The target is the cell division protein ZapA from an unclassified Bacteroidota bacterium, and the binder is an 80-residue helical miniprotein. Every structure and every change in binding described here is predicted by computer, with nothing measured at the bench.

Target sequence: MDKYLINITIAGRNYRLKVDNDEEEHVRAAANAINEKIEMFSGNYAFKDKQDLLAMTAISFVSEHMKLKSETEDNAIISVEKLNEIDEILSI

Starting binder: SNMVKKIAKQLDETLDELDELIEEMKRKGFPRSTIAATKIIVAMISDLFEENPDDESTLKFLLATARLIRSVVEDMLANS

Modelled complex:
Amino acid sequence: MDKYLINITIAGRNYRLKVDNDEEEHVRAAANAINEKIEMFSGNYAFKDKQDLLAMTAISFVSEHMKLKSETEDNAIISVEKLNEIDEILSI
Amino acid sequence: SNMVKKIAKQLDETLDELDELIEEMKRKGFPRSTIAATKIIVAMISDLFEENPDDESTLKFLLATARLIRSVVEDMLANS
Repeated sequence: MDKYLINITIAGRNYRLKVDNDEEEHVRAAANAINEKIEMFSGNYAFKDKQDLLAMTAISFVSEHMKLKSETEDNAIISVEKLNEIDEILSI
Repeated sequence: SNMVKKIAKQLDETLDELDELIEEMKRKGFPRSTIAATKIIVAMISDLFEENPDDESTLKFLLATARLIRSVVEDMLANS
């Protein structure tokens, strides 16, 4: 399995990661989708550092996962607990 | 310091676990967009780790973030 490095841009910052031929298209599309969500959530963002950008990207990922689950009273309770955990952890 | 080294070791182990979970998502036929997004977040964590190998505050943040992503991916796999 041949892996190679590609560059992607998230909110104006470059990142390198290893992909194989099957992954590249999907990684580039995911980077574009992440940028769209960050722009929608943050407006015309200008993140001061990579830590804030990572926090936003991680929150967006978690939020999308919670949306994909059915909304119920139990799921709503779990979602609140996850959000509290995120807030406590990422507020460092 | 010993605390920084301990956190860095735990971060390394968590990132290794995330790499394994990514392969499991591939084997189970998860959406390629989900797998790709997970890989991107791992790359962002790794980038900051490389840039800040001795900063305790940054390492704590990275470990917490990696553990959060691991928790979400584990939940996805458990419900598949």

The binder docks mainly through its second and third helices. On helix 2, Ile40 sits among the target's Ile8, Ile10, Val27, Ala30, Ala31 and Ile34, where strand meets helix. A turn further on, Met44 lies against the target's Tyr15, Leu53, Leu54 and Thr57. Helix 3 follows the target helix that carries Leu54, Ala58, Phe61, Val62 and His65. Salt bridges line the edges: the binder's Lys26 and Lys39 pair with target Glu23, its Asp47 and Glu51 with target Lys50, and its Asp75 with target Lys69.

Each design is compared with the parent sequence, meaning the best one so far. Substitutions always refer to the binder.

## Design 1: M76K

The predicted verdict on M76K is that it is inconsequential. Met76, late in helix 3, rests against the target's Phe61 and His65. Lysine gives up Phe61 but keeps His65 and hydrogen-bonds to it, while binder Asp75 also settles against that histidine. The polar gain may offset the hydrophobic loss. The parent sequence stays.

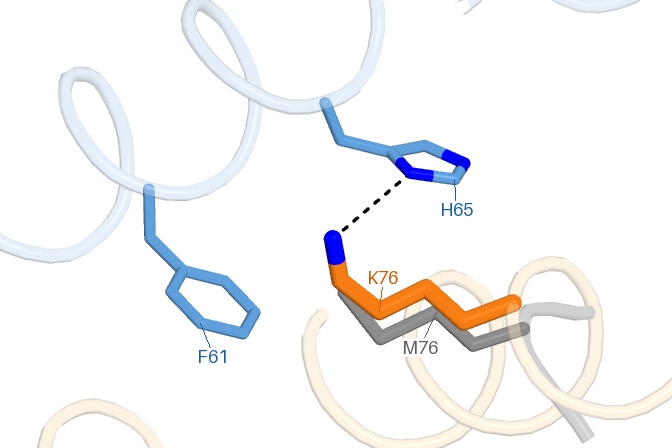
M76K beside target Phe61 and His65, with the old side chain gray, the new one orange and target residues blue. Throughout, dashed lines are the polar contacts of just the one model drawn; the discussion ignores those that don't recur across predictions.

## Design 2: A37V and I41L

If A37V and I41L are tested together, they should come out level with the parent sequence. On helix 2, Val37 meets target Phe61 as alanine did, and Leu41 adds target Ala58 to isoleucine's contacts with Thr57 and Phe61. Meanwhile binder Ile69 loses Ala58 and Phe61, and binder Ile40 loses target Ile10. Packing seems to be redistributed without net gain, and neither substitution is kept.

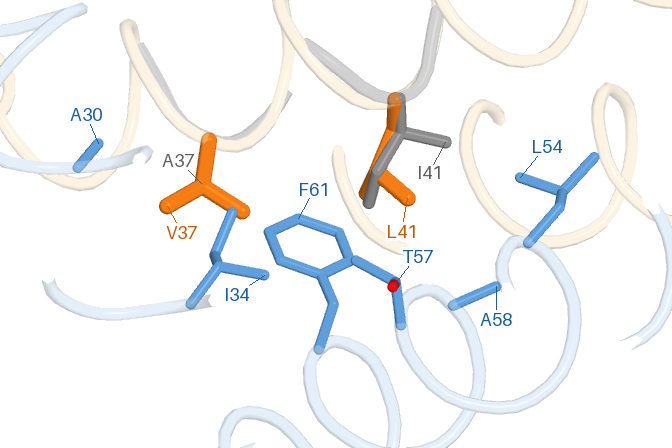
A37V and I41L with target Ala30, Ile34, Leu54, Thr57, Ala58 and Phe61.

## Design 3: A64L

A64L is a probable improvement in predicted binding. Ala64, on helix 3, only grazes target Ile89, and leucine makes no consistent contact with the target, so the contacts do not explain the gain. An effect on the binder's own helix packing is one possibility. A64L enters the parent sequence.

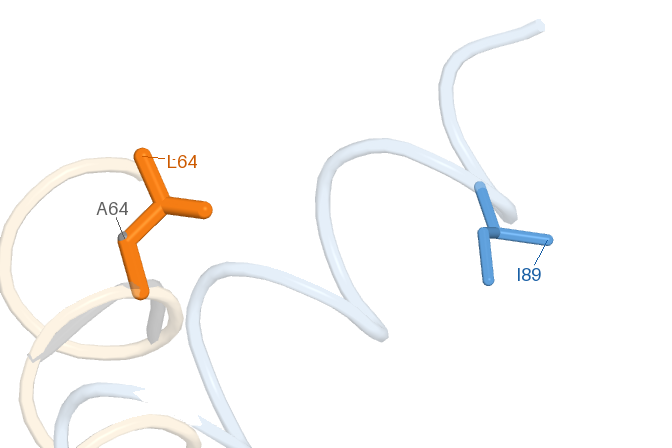
A64L near target Ile89.

## Design 4: E23Y and A37I

Combining E23Y with A37I is predicted to be detrimental. The binder's Glu23, on helix 1, just brushes target Lys3, and tyrosine finds no lasting partner. Ile37 keeps alanine's contact with target Phe61. Binder Lys26 gains a salt bridge to target Asp20, while binder Ile40 loses target Ile10, a loss that design 2 tolerated. Crowding at 37 or the missing charge at 23 could be responsible. Both substitutions are dropped.

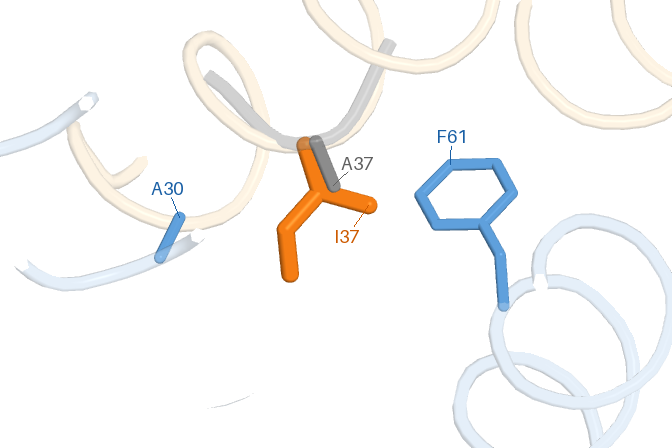
A37I with target Ala30 and Phe61.

## Design 5: M76T

M76T is expected to finish even with the parent sequence. Threonine replaces methionine's packing against target Phe61 and His65 with a hydrogen bond to His65, and binder Asp75 again leans on the histidine. With both lysine and threonine accepted, this position appears not to need a hydrophobic side chain. Met76 stays.

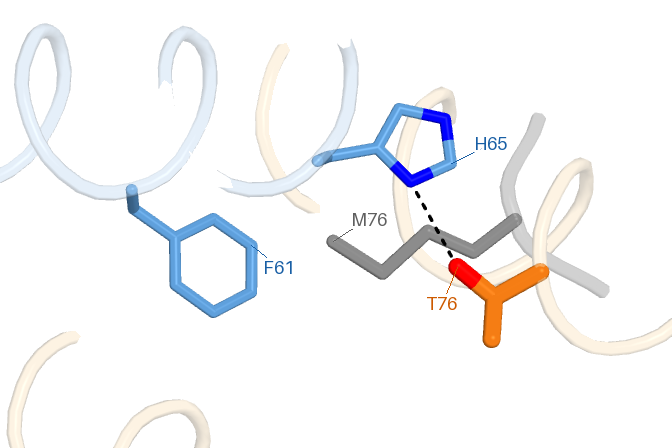
M76T beside target Phe61 and His65.

## Design 6: A43W

A43W probably impairs binding severely, according to the model. Ala43, on helix 2, faces Leu17 on a target strand, and tryptophan touches the same residue. Binder Lys39, however, loses its hydrogen bond to the backbone of target Lys18 and its packing on target Glu23. A new contact between binder Leu68 and target Ile86 does not make up the difference. The large ring likely wedges the helix away from the strand, and Ala43 is retained.

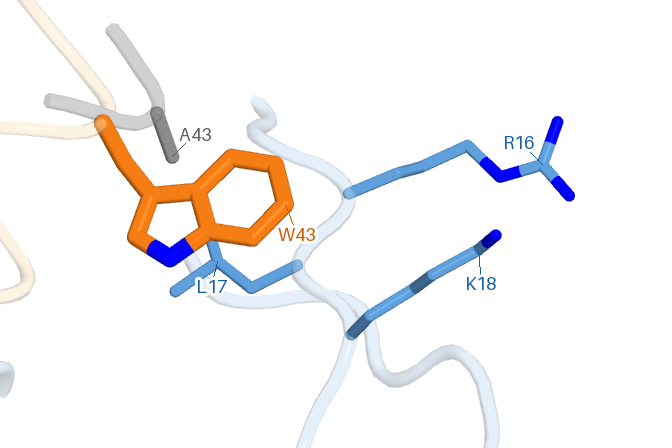
A43W against target Arg16, Leu17 and Lys18.

## Design 7: A36N and T38M

The computed verdict on A36N with T38M is strongly detrimental. On helix 2, Ala36 fits against target His26 and Val27, whereas asparagine keeps only Val27. Met38, like threonine, hardly reaches target Phe61. Binder Lys39 loses its hydrogen bond to the target backbone, although binder Thr58 and Val73 pick up target Gln51 and Phe61, respectively. A larger polar group in a snug site may shift the helix, but the two substitutions cannot be judged separately. Neither is kept.

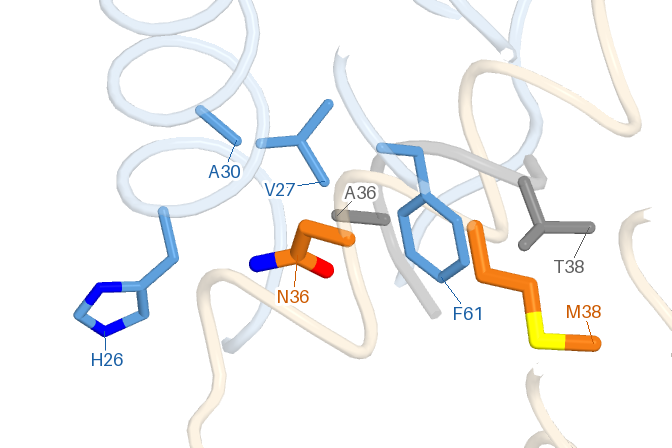
A36N and T38M with target His26, Val27, Ala30 and Phe61.

## Design 8: S33I and T38I

Tested together, S33I and T38I should come out ahead of the parent sequence in predicted binding. Ser33 and Thr38, early in helix 2, only skim target Ala30 and Phe61, respectively. Ile33 now lies on Ala29 and Ala30, and Ile38 sits against the Phe61 ring. Covering these nonpolar surfaces plausibly supplies the gain. Binder Lys39 loses its backbone hydrogen bond here too, so that loss alone is unlikely to explain designs 6 and 7. Both substitutions join A64L in the parent sequence.

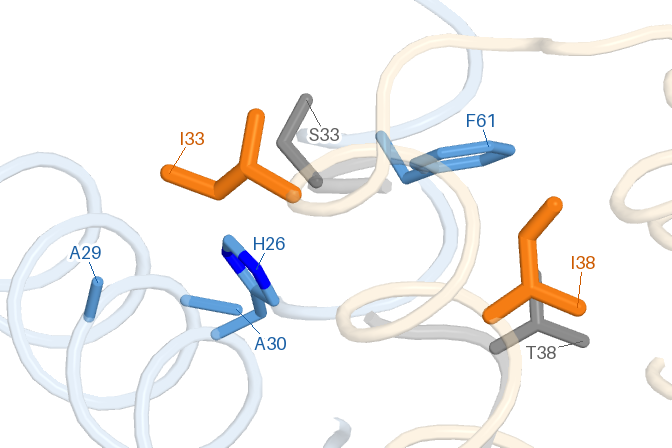
S33I and T38I with target His26, Ala29, Ala30 and Phe61.

## Design 9: R32Y and A36S

R32Y with A36S is a probable wash for predicted binding. In the parent sequence, Arg32 at the start of helix 2 forms a salt bridge with target Asp22 and rests on target His26. Tyrosine keeps only His26. Ser36 holds target Val27 but lets go of His26, as Asn36 did, which suggests that this contact is dispensable and that size may matter more at 36. The parent sequence is unchanged.

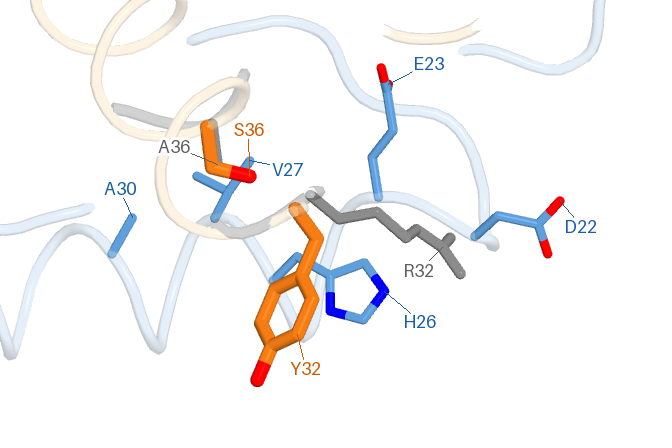
R32Y and A36S with target Asp22, Glu23, His26, Val27 and Ala30.

## Design 10: R32Q and A37T

The R32Q and A37T pair is computed to be inconsequential. Gln32 stays on target His26 without arginine's bridge to Asp22, and Thr37 touches target Phe61 as alanine does. Binder Lys26 gains packing on target Glu23, while binder Ile33 slips off target Ala29. Position 37 seems to have room for threonine or valine, at least in the pairs tried. Neither substitution goes forward.

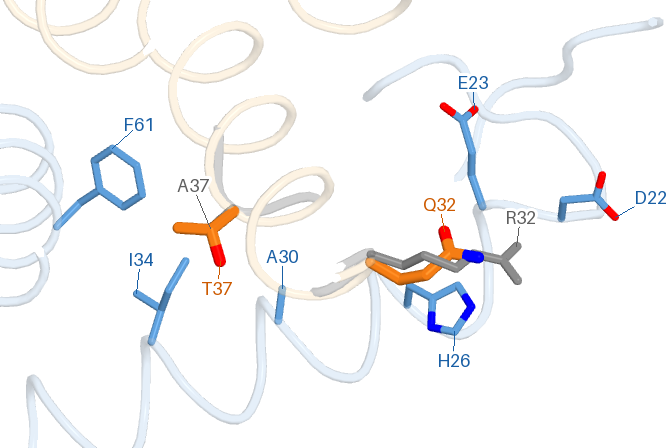
R32Q and A37T with target Asp22, Glu23, His26, Ala30, Ile34 and Phe61.

## Design 11: K26R and S71L

A variant carrying K26R and S71L is predicted to match the parent sequence. On helix 1, Arg26 preserves lysine's salt bridge to target Glu23 and no longer sits near the like charge of target Lys3. On helix 3, Ser71 is only in glancing contact with target Lys82, and leucine engages nothing steadily. A conserved charge and a peripheral swap fit the flat result. Both are set aside.

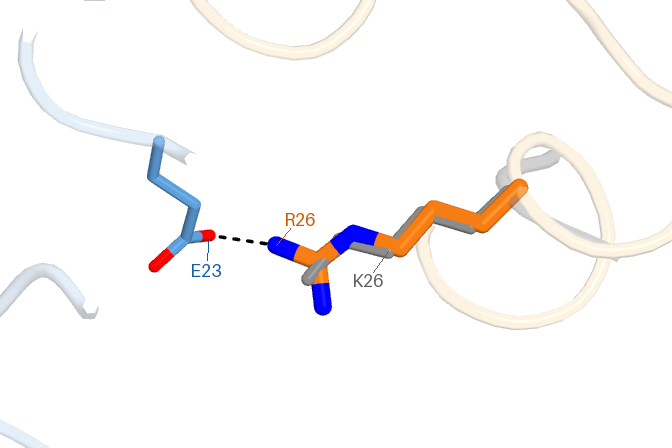
K26R beside target Glu23.

## Design 12: I40L and M44V

I40L with M44V is predicted to be a major impairment. The model no longer places the binder with confidence, so the new contacts cannot be read. In the parent sequence, Ile40 fills the hydrophobic pocket around target Ile10, Val27 and Ile34, while Met44 reaches target Tyr15, Leu53, Leu54 and Thr57. Leucine moves the branch point and valine shortens the reach, so either could spoil a close fit despite being hydrophobic. The parent sequence stands.

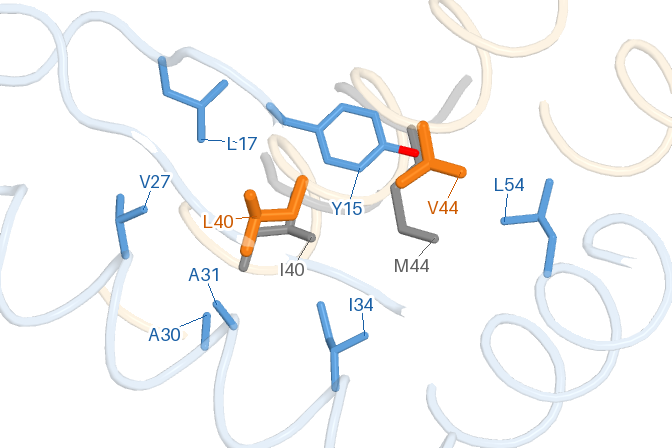
I40L and M44V with target Tyr15, Leu17, Val27, Ala30, Ala31, Ile34 and Leu54.

## Design 13: R32Q

For R32Q alone, the predicted verdict is no real change. Glutamine gives up arginine's salt bridge to target Asp22, keeps its place on target His26 and adds a hydrogen bond there. Tyrosine also does without the bridge in design 9, so this charge pair looks optional, perhaps because it is exposed to water. Arg32 stays.

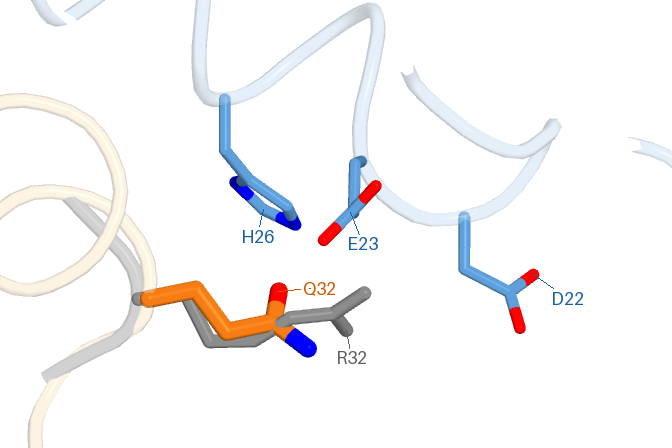
R32Q with target Asp22, Glu23 and His26.

## Design 14: M44I and E51R

If M44I and E51R are tested together, they are expected to fall far behind the parent sequence. Again the binder has no reliable placement. Isoleucine, branched next to the backbone, may be unable to follow methionine's path between target Tyr15 and Leu54. At the end of helix 2, arginine replaces the glutamate paired with target Lys50, which could turn attraction into repulsion. Designs 12 and 14 both remove Met44, making it a suspect, but neither isolates it. Both substitutions are discarded.

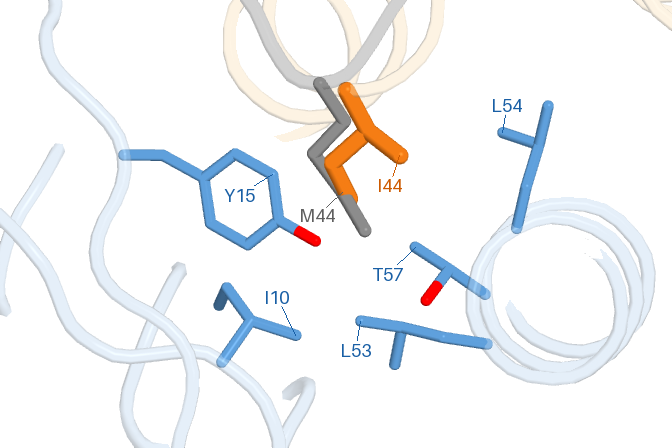
M44I with target Ile10, Tyr15, Leu53, Leu54 and Thr57.

## Design 15: L68K

L68K probably makes no difference to modelled binding. Leu68, on helix 3, contacts target Val62 and Ile89, and lysine keeps only Val62. Its hydrocarbon stem can plausibly stand in for part of leucine while the charged tip stays in water. Leu68 remains.

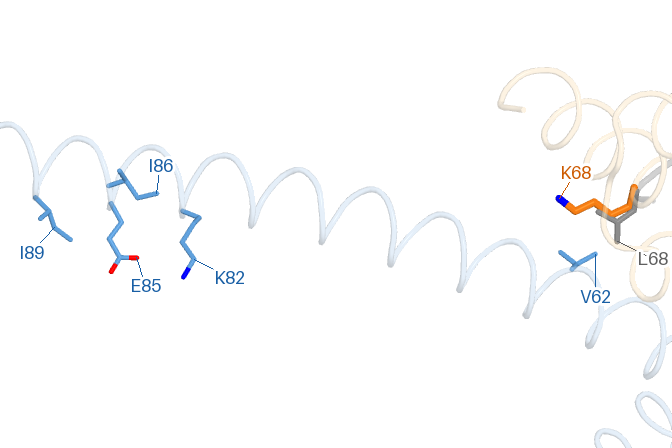
L68K with target Val62, Lys82, Glu85, Ile86 and Ile89.

## Design 16: N79E

The N79E variant is judged neutral in the prediction. Asn79, near the binder's C-terminus, has no regular partner, whereas glutamate forms a salt bridge with target Lys69. Binder Asp75 gives up Lys69 and its hydrogen bond to target His65 and pairs with target Lys82, to which binder Ser71 also hydrogen-bonds. The polar groups seem mostly to trade partners, and the substitution is not adopted.

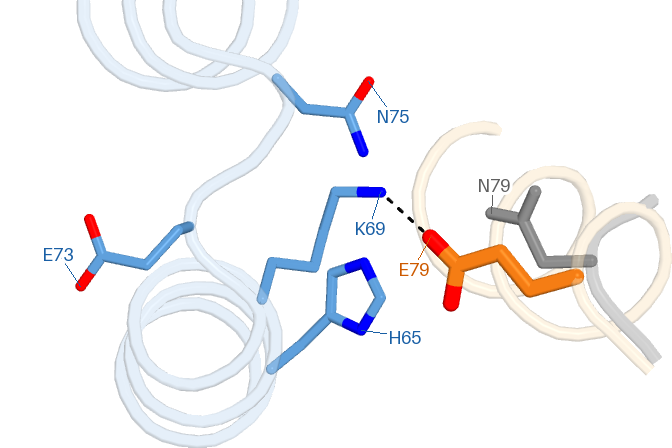
N79E with target His65, Lys69, Glu73 and Asn75.

## Design 17: I33S

I33S should trail the parent sequence in predicted binding. Restoring serine removes isoleucine's packing on target Ala29 and Ala30, leaving only a light touch on Ala30. Because Ile38 is still present, this isolates a benefit from Ile33, probably through covering the two alanines. It does not establish how much Ile38 adds. Ile33 is kept.

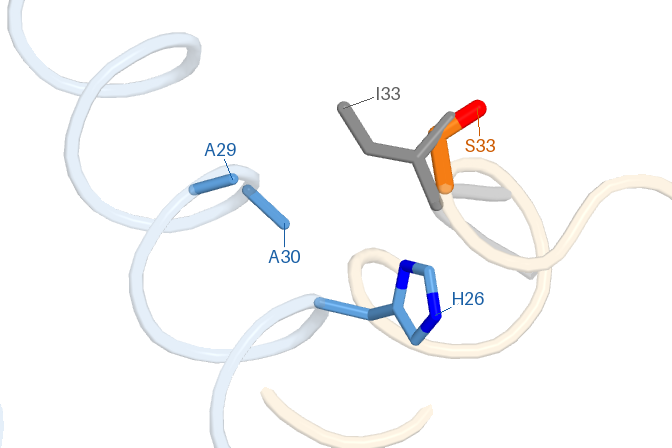
I33S with target His26, Ala29 and Ala30.

## The final design

The best sequence is design 8, carrying S33I, T38I and A64L. It is predicted to bind far better than the starting design, and its modelled interface is confident.

Final binder: SNMVKKIAKQLDETLDELDELIEEMKRKGFPRITIAAIKIIVAMISDLFEENPDDESTLKFLLLTARLIRSVVEDMLANS

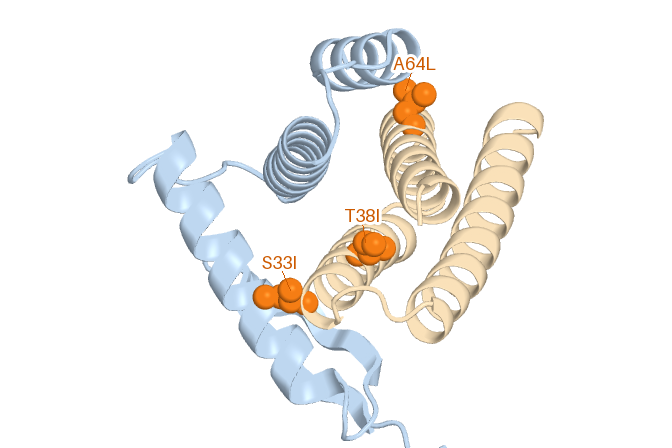
The final complex, with the target pale blue, the binder pale orange and side chains that differ from the start as orange spheres.

## What this target wants

The predictions favor a closely fitted hydrophobic face on binder helix 2. Ile40 fills the pocket between the target's strand and helix, and Met44 lies between target Tyr15 and Leu54, with binder Ile41, Ile45 and Leu48 alongside. Keep Ile40 and Met44, since both paired changes involving these positions leave the docking uncertain. Helix 3 extends the surface, with binder Phe61 against target Leu54, Ala55, Ile89 and Ile92.

The best-supported addition is isoleucine at binder position 33, over target Ala29 and Ala30. Ile38 reaches target Phe61, although its own share is untested. Leu64 is favored for reasons the contacts do not reveal.

Small side chains look safest at binder positions 36, 37 and 43. Avoid tryptophan at 43, and treat asparagine at 36, isoleucine at 37, methionine at 38 and tyrosine at 23 cautiously, as each appears only in an unfavorable pair. It also seems prudent to keep acidic residues facing target Lys50 and a basic one facing target Glu23.

Binder positions 32, 68, 76 and 79 accept the polar or charged replacements tried, but new hydrogen bonds and salt bridges around this rim bring no predicted gain. The model responds best to covering nearby nonpolar surface while leaving the central fit intact.